# Side chains at the interface of a minibinder and a Marinobacter restriction endonuclease

Target, a restriction endonuclease from Marinobacter (possibly one domain of it): MNEHVYVPIEVALYKELLDRYPGAANSTIQSVIGDFLERTREDFVFEEKRGVYWDKIFLPNGTQIRTKYFNETLVGEIENERIVWRNEEYGSISQMVNTMRGNTSNNAWKVSEVRRPGDSVWYAADRLR

Starting minibinder: GFSPLFRMIMARVEKLLSFLIEAAKEDDPSAAEFYFGFLERFIRRYLEFFGGDPELRRYLEERLREAREVYRRHLERMRRLAQ

Here is the predicted structure of the unmutated complex.
Amino acid sequence: MNEHVYVPIEVALYKELLDRYPGAANSTIQSVIGDFLERTREDFVFEEKRGVYWDKIFLPNGTQIRTKYFNETLVGEIENERIVWRNEEYGSISQMVNTMRGNTSNNAWKVSEVRRPGDSVWYAADRLR
Amino acid sequence: GFSPLFRMIMARVEKLLSFLIEAAKEDDPSAAEFYFGFLERFIRRYLEFFGGDPELRRYLEERLREAREVYRRHLERMRRLAQ
């Protein structure tokens, strides 16, 4: 079970909450805070280091690149201006994708999807080009 | 004086705006598009959560107008370079 902490809340604020949501004040607080944290999860992700380029396409730090191979979804990441998968660094996105797909030769633009920090969906890599 | 939370939000907006301005100065359409999109969504989201505070609202609305002008001028410049 999850641990709990106790934080002070101004009486006037809590009274207003009780008036609007009788019997549900605490669950409302939990839901509002949870929603806020989820919706802002990536707001402070990237710092002074920016990312890498795939040809002319900027991929900020925190970007994920995925590909499917034999019913397995494999996900690499841009981390501190490095291209990383399973704790190994690669010299290019194409090199990483080829390795992820069993050391085969692939058109990474055609077989990969990309999700940058703040994106709500995955984009086919070719759509970013 | 702004609260610690509002100061964090404002500092982040200023940093994102600086990245957008830098990308625009470098004629980098991919980075400019990313930073502008991120910054615009960031400002809209924090206006939803905290736009009831009139000073923060004014700050965020002003920064959004500035970001939109920077990006508009960038797009105009990219169009001219393509001619």

All structures here are models, and every statement about binding is a prediction drawn from them rather than a measurement.

## The patch around target P60 and R116

The first mutant carries M8F and F34V. Checked in silico, it looks like a much weaker binder than the starting design, which remains our reference, the best design so far. In helix 1, F8 packs against target F44, which methionine only grazes. In helix 2, F34 lies against target F46, F58, P60 and R116, and the shorter valine loses F46. The binder's K15 also loses its salt bridge to target E48. A smaller side chain probably covers this broad patch poorly, though either replacement could be responsible.

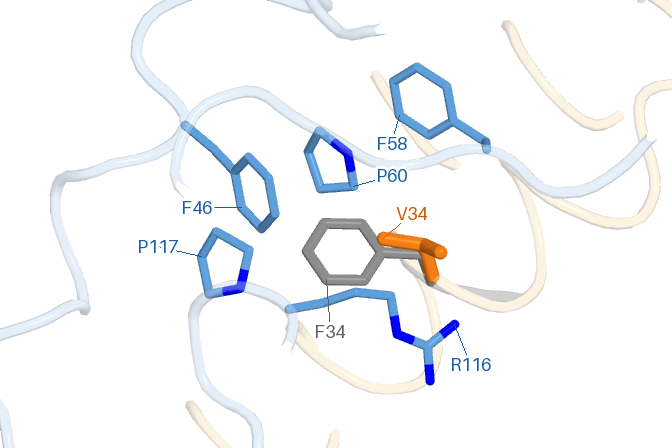
F34V near target F46, F58, P60 and R116, with the old side chain gray, the new one orange and target residues blue. The close-ups each come from a single predicted structure, whose polar contacts are dashed; the text follows the consensus of the predictions, so the two can differ.

Compared with the reference, R12W with F34H produces far looser predicted binding. R12, in helix 1, hydrogen bonds to the backbone of target D43 and F46 while lying against target F44 and F46. Tryptophan is unlikely to reproduce those bonds, and histidine is smaller and more polar than F34. The mutant cannot be placed reliably on the target, so its contacts are unknown.

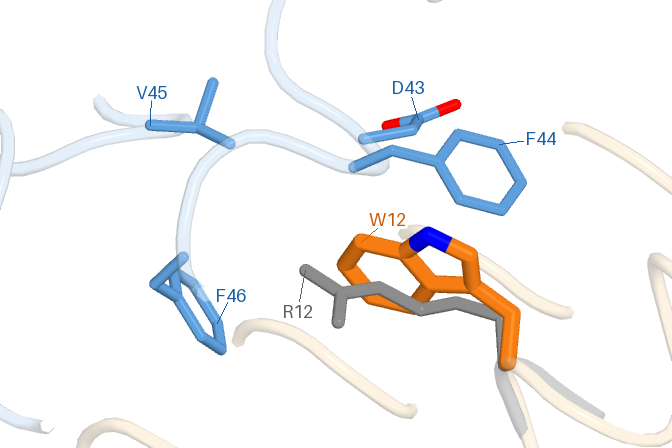
R12W, overlaid on the earlier design's pose, near target D43, F44 and F46.

Relative to the reference, F34W with F49Y is predicted to strengthen the association. W34 keeps target F58, P60 and R116 and reaches P117, although several binder contacts with target F46 disappear. Further along helix 2, Y49 still packs against target F36 and now hydrogen bonds to R39. A broader ring and an added hydroxyl could each help. This mutant becomes the reference, carrying both replacements forward.

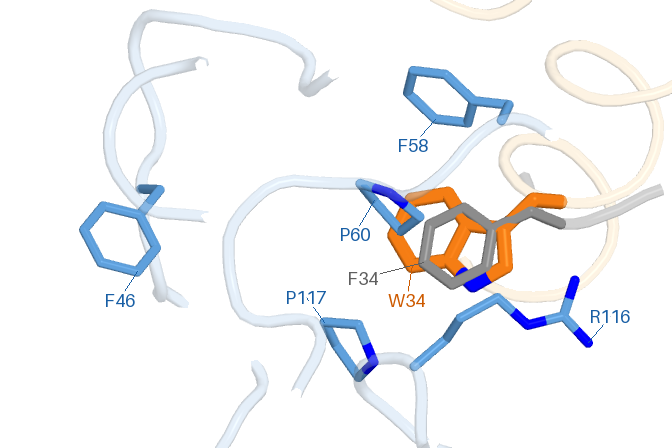
F34W among target F46, F58, P60, R116 and P117.

## Contacts along the two helices

The binder carrying K15P and A23M shows a large loss of predicted affinity against the new reference. Both sites are peripheral positions in helix 1. K15 here only brushes target E47 and E48, and proline makes no lasting contact, while residue 23 skims target R50 before and after. Binder F19 loses its packing against R50. Proline lacks the amide hydrogen needed for helical hydrogen bonding, so a disturbed helix is a plausible cause.

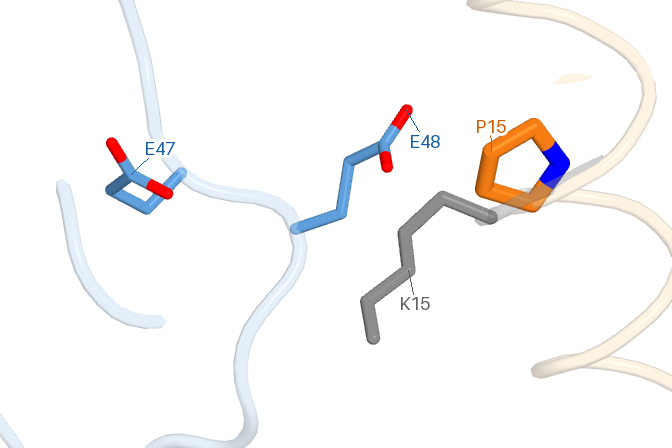
K15P beside target E47 and E48.

Modelled together, F38N and F50M in helix 2 look like a major downgrade. F38 rests on target D43, P117 and G118, whereas asparagine scarcely reaches P117. Binder F50 packs against target F36, a contact that flexible methionine does not hold. The salt bridge from binder E48 to target R39 also goes. Both sites probably benefit from a broad, rigid ring.

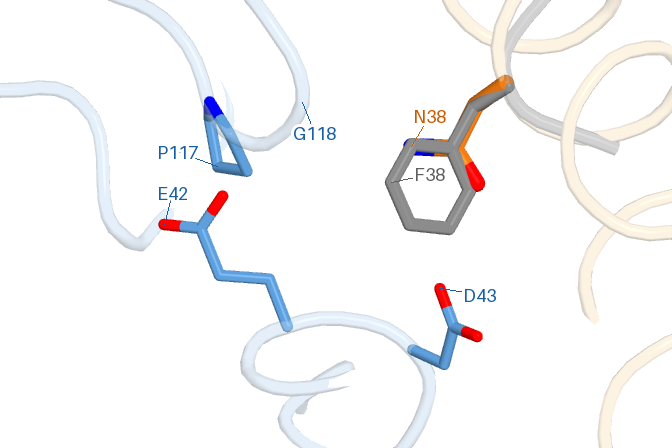
F38N near target D43, P117 and G118.

W34V with Y49Q gives much looser computed binding than the reference. Valine has little of the surface that W34 spreads over target F58, P60, R116 and P117. Glutamine can hydrogen bond, but has no ring to set against target F36. These are chemical expectations only, since the model finds no dependable placement for the mutant.

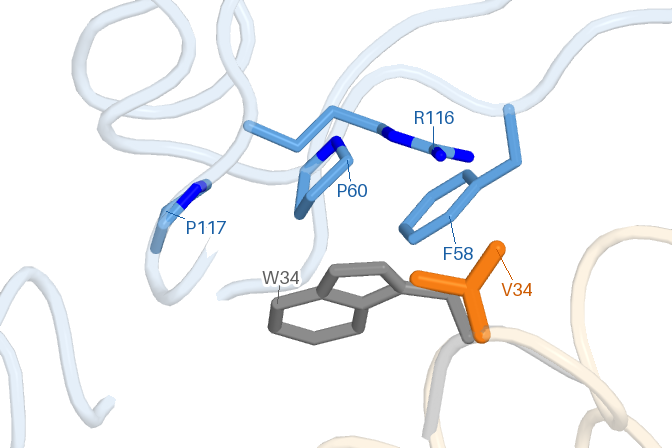
W34V, superimposed on the earlier design's pose, with target F58, P60, R116 and P117.

W34Y with Y49F is predicted to weaken the association. Y34 keeps target F58, P60 and R116, and exchanges packing on P117 for a hydrogen bond to its backbone. Binder F49 packs against target F36 and R39 but cannot hydrogen bond to the arginine. This setback is milder than the preceding one, which suggests that aromatic rings preserve part of what these positions supply.

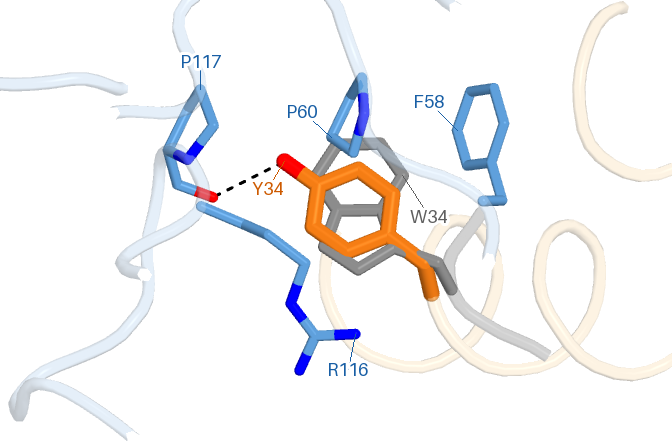
W34Y against target F58, P60, R116 and P117.

With D28F and W34T, the binder shows a steep drop in predicted affinity. D28, in the loop between helices 1 and 2, packs against and hydrogen bonds to target Y53. The mutant shifts on the target, bringing F28 against P60 and R116 while T34 has no stable contact. Binder E26 moves to target I57, F58 and R116, and both it and binder E22 lose salt bridges to target R50. The new contacts apparently do not make up for the old arrangement.

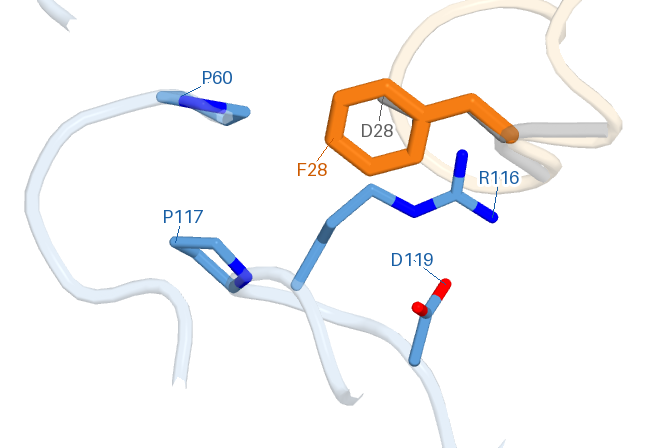
D28F with target P60, R116 and P117, the old binder laid onto the new pose.

Tested in silico, Y35D with Y46A looks far weaker than the reference. Both tyrosines belong to helix 2: Y35 packs against target F58, while Y46 lies on target T40 and D43 and hydrogen bonds to D43. Aspartate would put a charge beside a nonpolar ring, and alanine would remove both packing and a hydrogen bond donor. No trustworthy bound structure emerges to separate these effects.

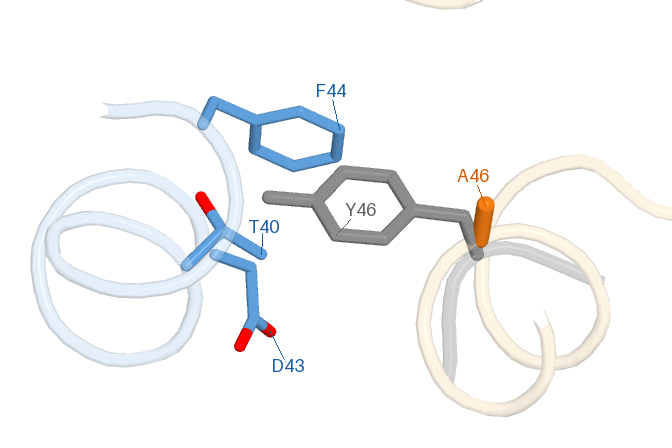
Y46A near target T40, D43 and F44.

## Around target R50, P117 and G118

Compared with the reference, E22I with R41Q produces tighter predicted binding. In helix 1, E22 forms a salt bridge with target R50, which isoleucine merely brushes. In helix 2, R41 hardly meets target P117, whereas Q41 hydrogen bonds to the backbone of G118. An amide suits an exposed backbone group, and an exposed salt bridge may be worth little because water competes for both charges. Neither replacement is tested alone, so the credit stays with the pair. Both are kept, and this mutant is now the reference.

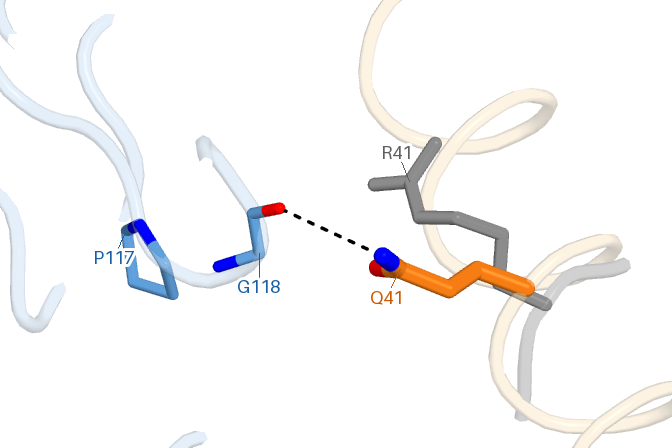
R41Q beside target P117 and G118.

Relative to this reference, F19M with F42V greatly weakens the modelled association. F19 packs against target R50, but methionine only grazes target K49. In helix 2, F42 covers target D43 and F44, and valine retains just D43. Binder Y46 also loses its packing and hydrogen bond with D43. Binder L16 gains contact with target F46, apparently too little to offset the missing rings.

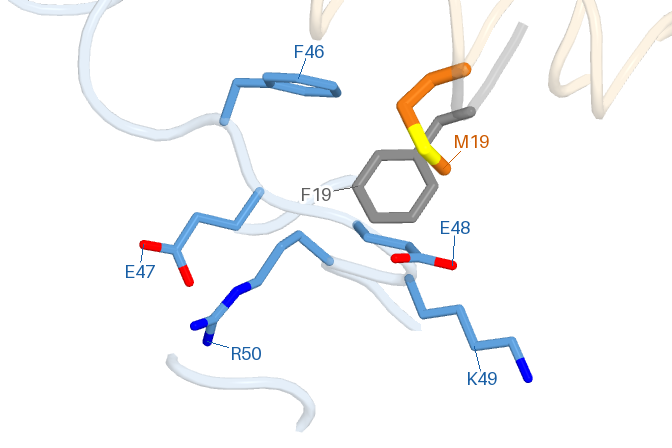
F19M near target F46, K49 and R50.

The binder carrying E26D and F38K shows a sharp loss of computed affinity. Aspartate keeps the charge of E26 in helix 1 but is shorter, and the salt bridge to target R50 disappears. Lysine only skims target P117 and G118, which F38 covers along with target F46. The hydrogen bonds from binder W34 and Q41 to the backbone of P117 and G118 go as well. F38 may therefore help position its neighbors.

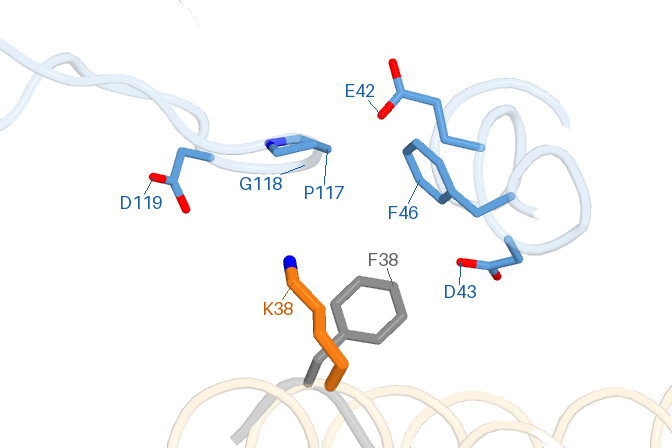
F38K near target F46, P117 and G118.

## The faces of target F58 and D43

Checked by modelling, A31S with Y35F in helix 2 looks like a substantial downgrade. Both positions still pack against target F58, and F35 adds contact with target R50, while binder Q41 loses its bond to target G118. Serine is more polar than alanine and less favorable in a helix, which may matter. The contacts do not readily explain so large a loss.

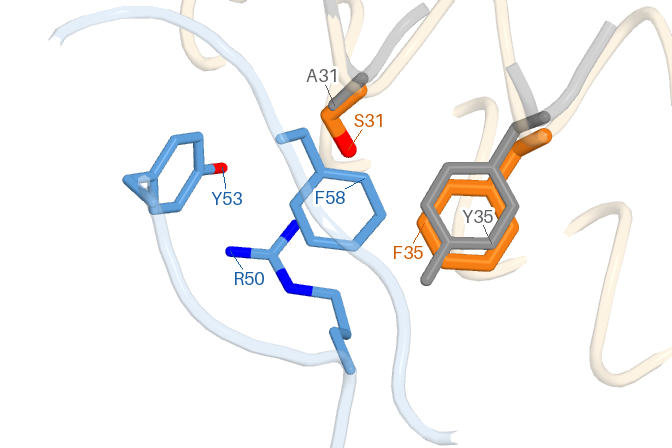
A31S and Y35F with target R50, Y53 and F58.

Y46L with Y49F yields looser predicted binding than the reference. Leucine makes no persistent contact where Y46 packs against and hydrogen bonds to target D43. Binder F49 again lies on target F36 and R39 without the tyrosine's hydrogen bond. Binder R45 gains a bond to the backbone of R39, but this seems not to repay the loss of the tyrosine interactions.

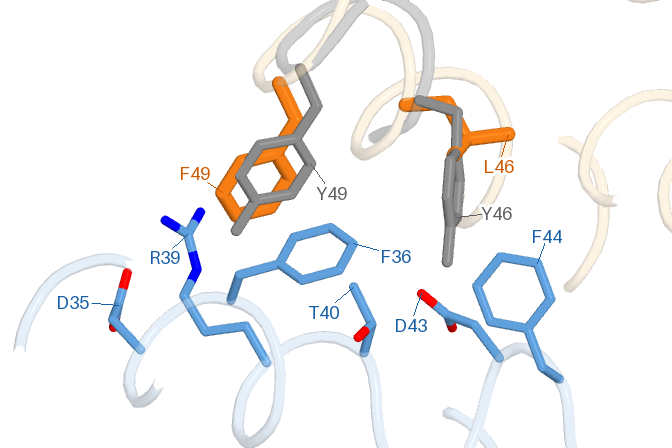
Y49F and Y46L near target F36, R39, T40 and D43.

W34Q with F38M is predicted to weaken the association severely. In the reference these rings sit a helical turn apart and share target F46 and P117, with W34 also covering P60 and R116. Narrow, flexible side chains probably cannot rebuild that continuous surface. The mutant's position on the target is too uncertain for us to read its contacts.

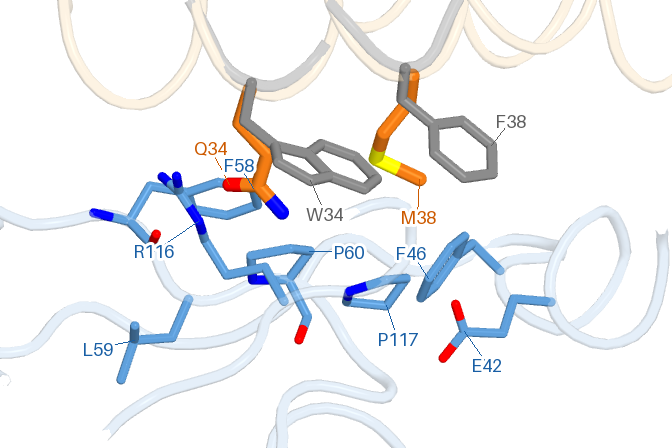
W34Q and F38M, laid onto the earlier design's pose, near target F46, P60, R116 and P117.

Against the reference, the binder with W34Y and Y46H shows a large fall in predicted affinity. Y34 keeps the hydrogen bond to the backbone of target P117 and gains F58, but no longer packs on target F46 or P117. H46 lies against target D43 and F44 without bonding to D43, and binder F19 leaves target R50. New hydrogen bonds from binder R45 and Y49, to target R39 and D35 respectively, do not appear to compensate.

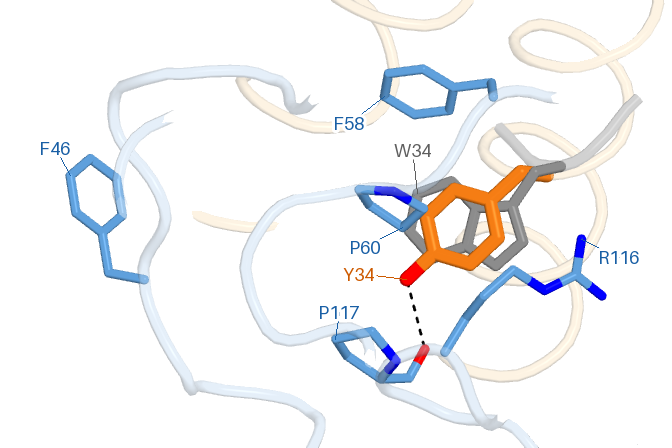
W34Y with target F46, F58, P60, R116 and P117.

In silico, W34Y with Y46Q looks like a far poorer binder than the reference. Y34 makes the same exchange of contacts, and binder F19 again loses target R50. Q46 hardly reaches target D43, although binder R45 now packs against T40 and D43. A polar group at position 46 seems insufficient without tyrosine's reach, but the accompanying W34Y prevents a firm assignment.

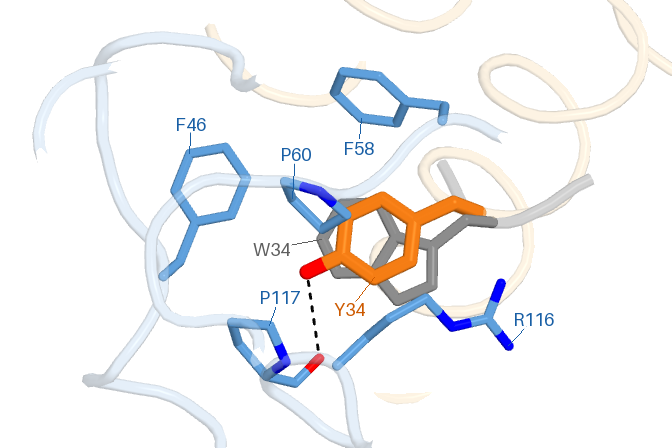
W34Y beside target F46, F58, P60, R116 and P117.

## The interface as a whole

The best design combines E22I, F34W, R41Q and F49Y. It is predicted to bind far better than the starting design, and its interface is modelled with confidence.

Final sequence: GFSPLFRMIMARVEKLLSFLIIAAKEDDPSAAEWYFGFLEQFIRRYLEYFGGDPELRRYLEERLREAREVYRRHLERMRRLAQ

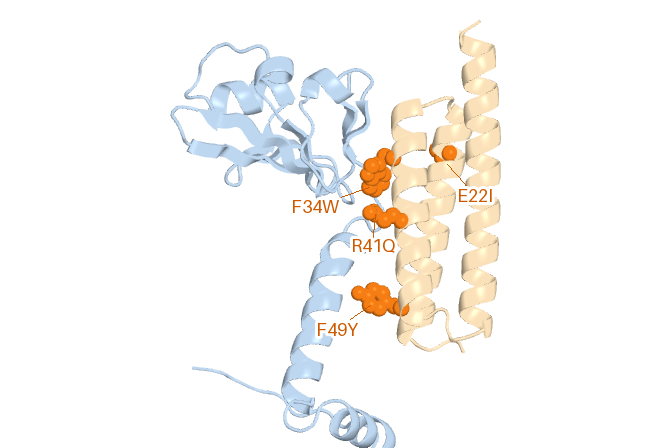
The whole final complex, with the target pale blue, the binder pale orange and side chains that differ from the start as orange spheres.

Since every mutant changes two residues, preferences at single positions remain inferences. The predictions favor an aromatic face on helix 2, with tryptophan at binder position 34 spanning target F46, P60, R116 and P117, and phenylalanine at 38 continuing over P117 and G118. Binder A31 and Y35 meet target F58, F42 covers target D43 and F44, and F50 rests on target F36. In helix 1, F19 lies against target R50.

The favored polar groups reach specific partners: binder Y46 bonds to target D43, Y49 to R39, Q41 to the backbone of G118, R12 to the backbone of D43, and D28 to Y53. Binder E26 retains its salt bridge to target R50, while the one from position 22 appears dispensable.

The predictions argue against small, flexible or charged substitutes for the interface rings, removal of the tyrosine hydroxyls, and proline within helix 1. Above all, they favor broad aromatic packing with hydrogen bond donors long enough to reach the target.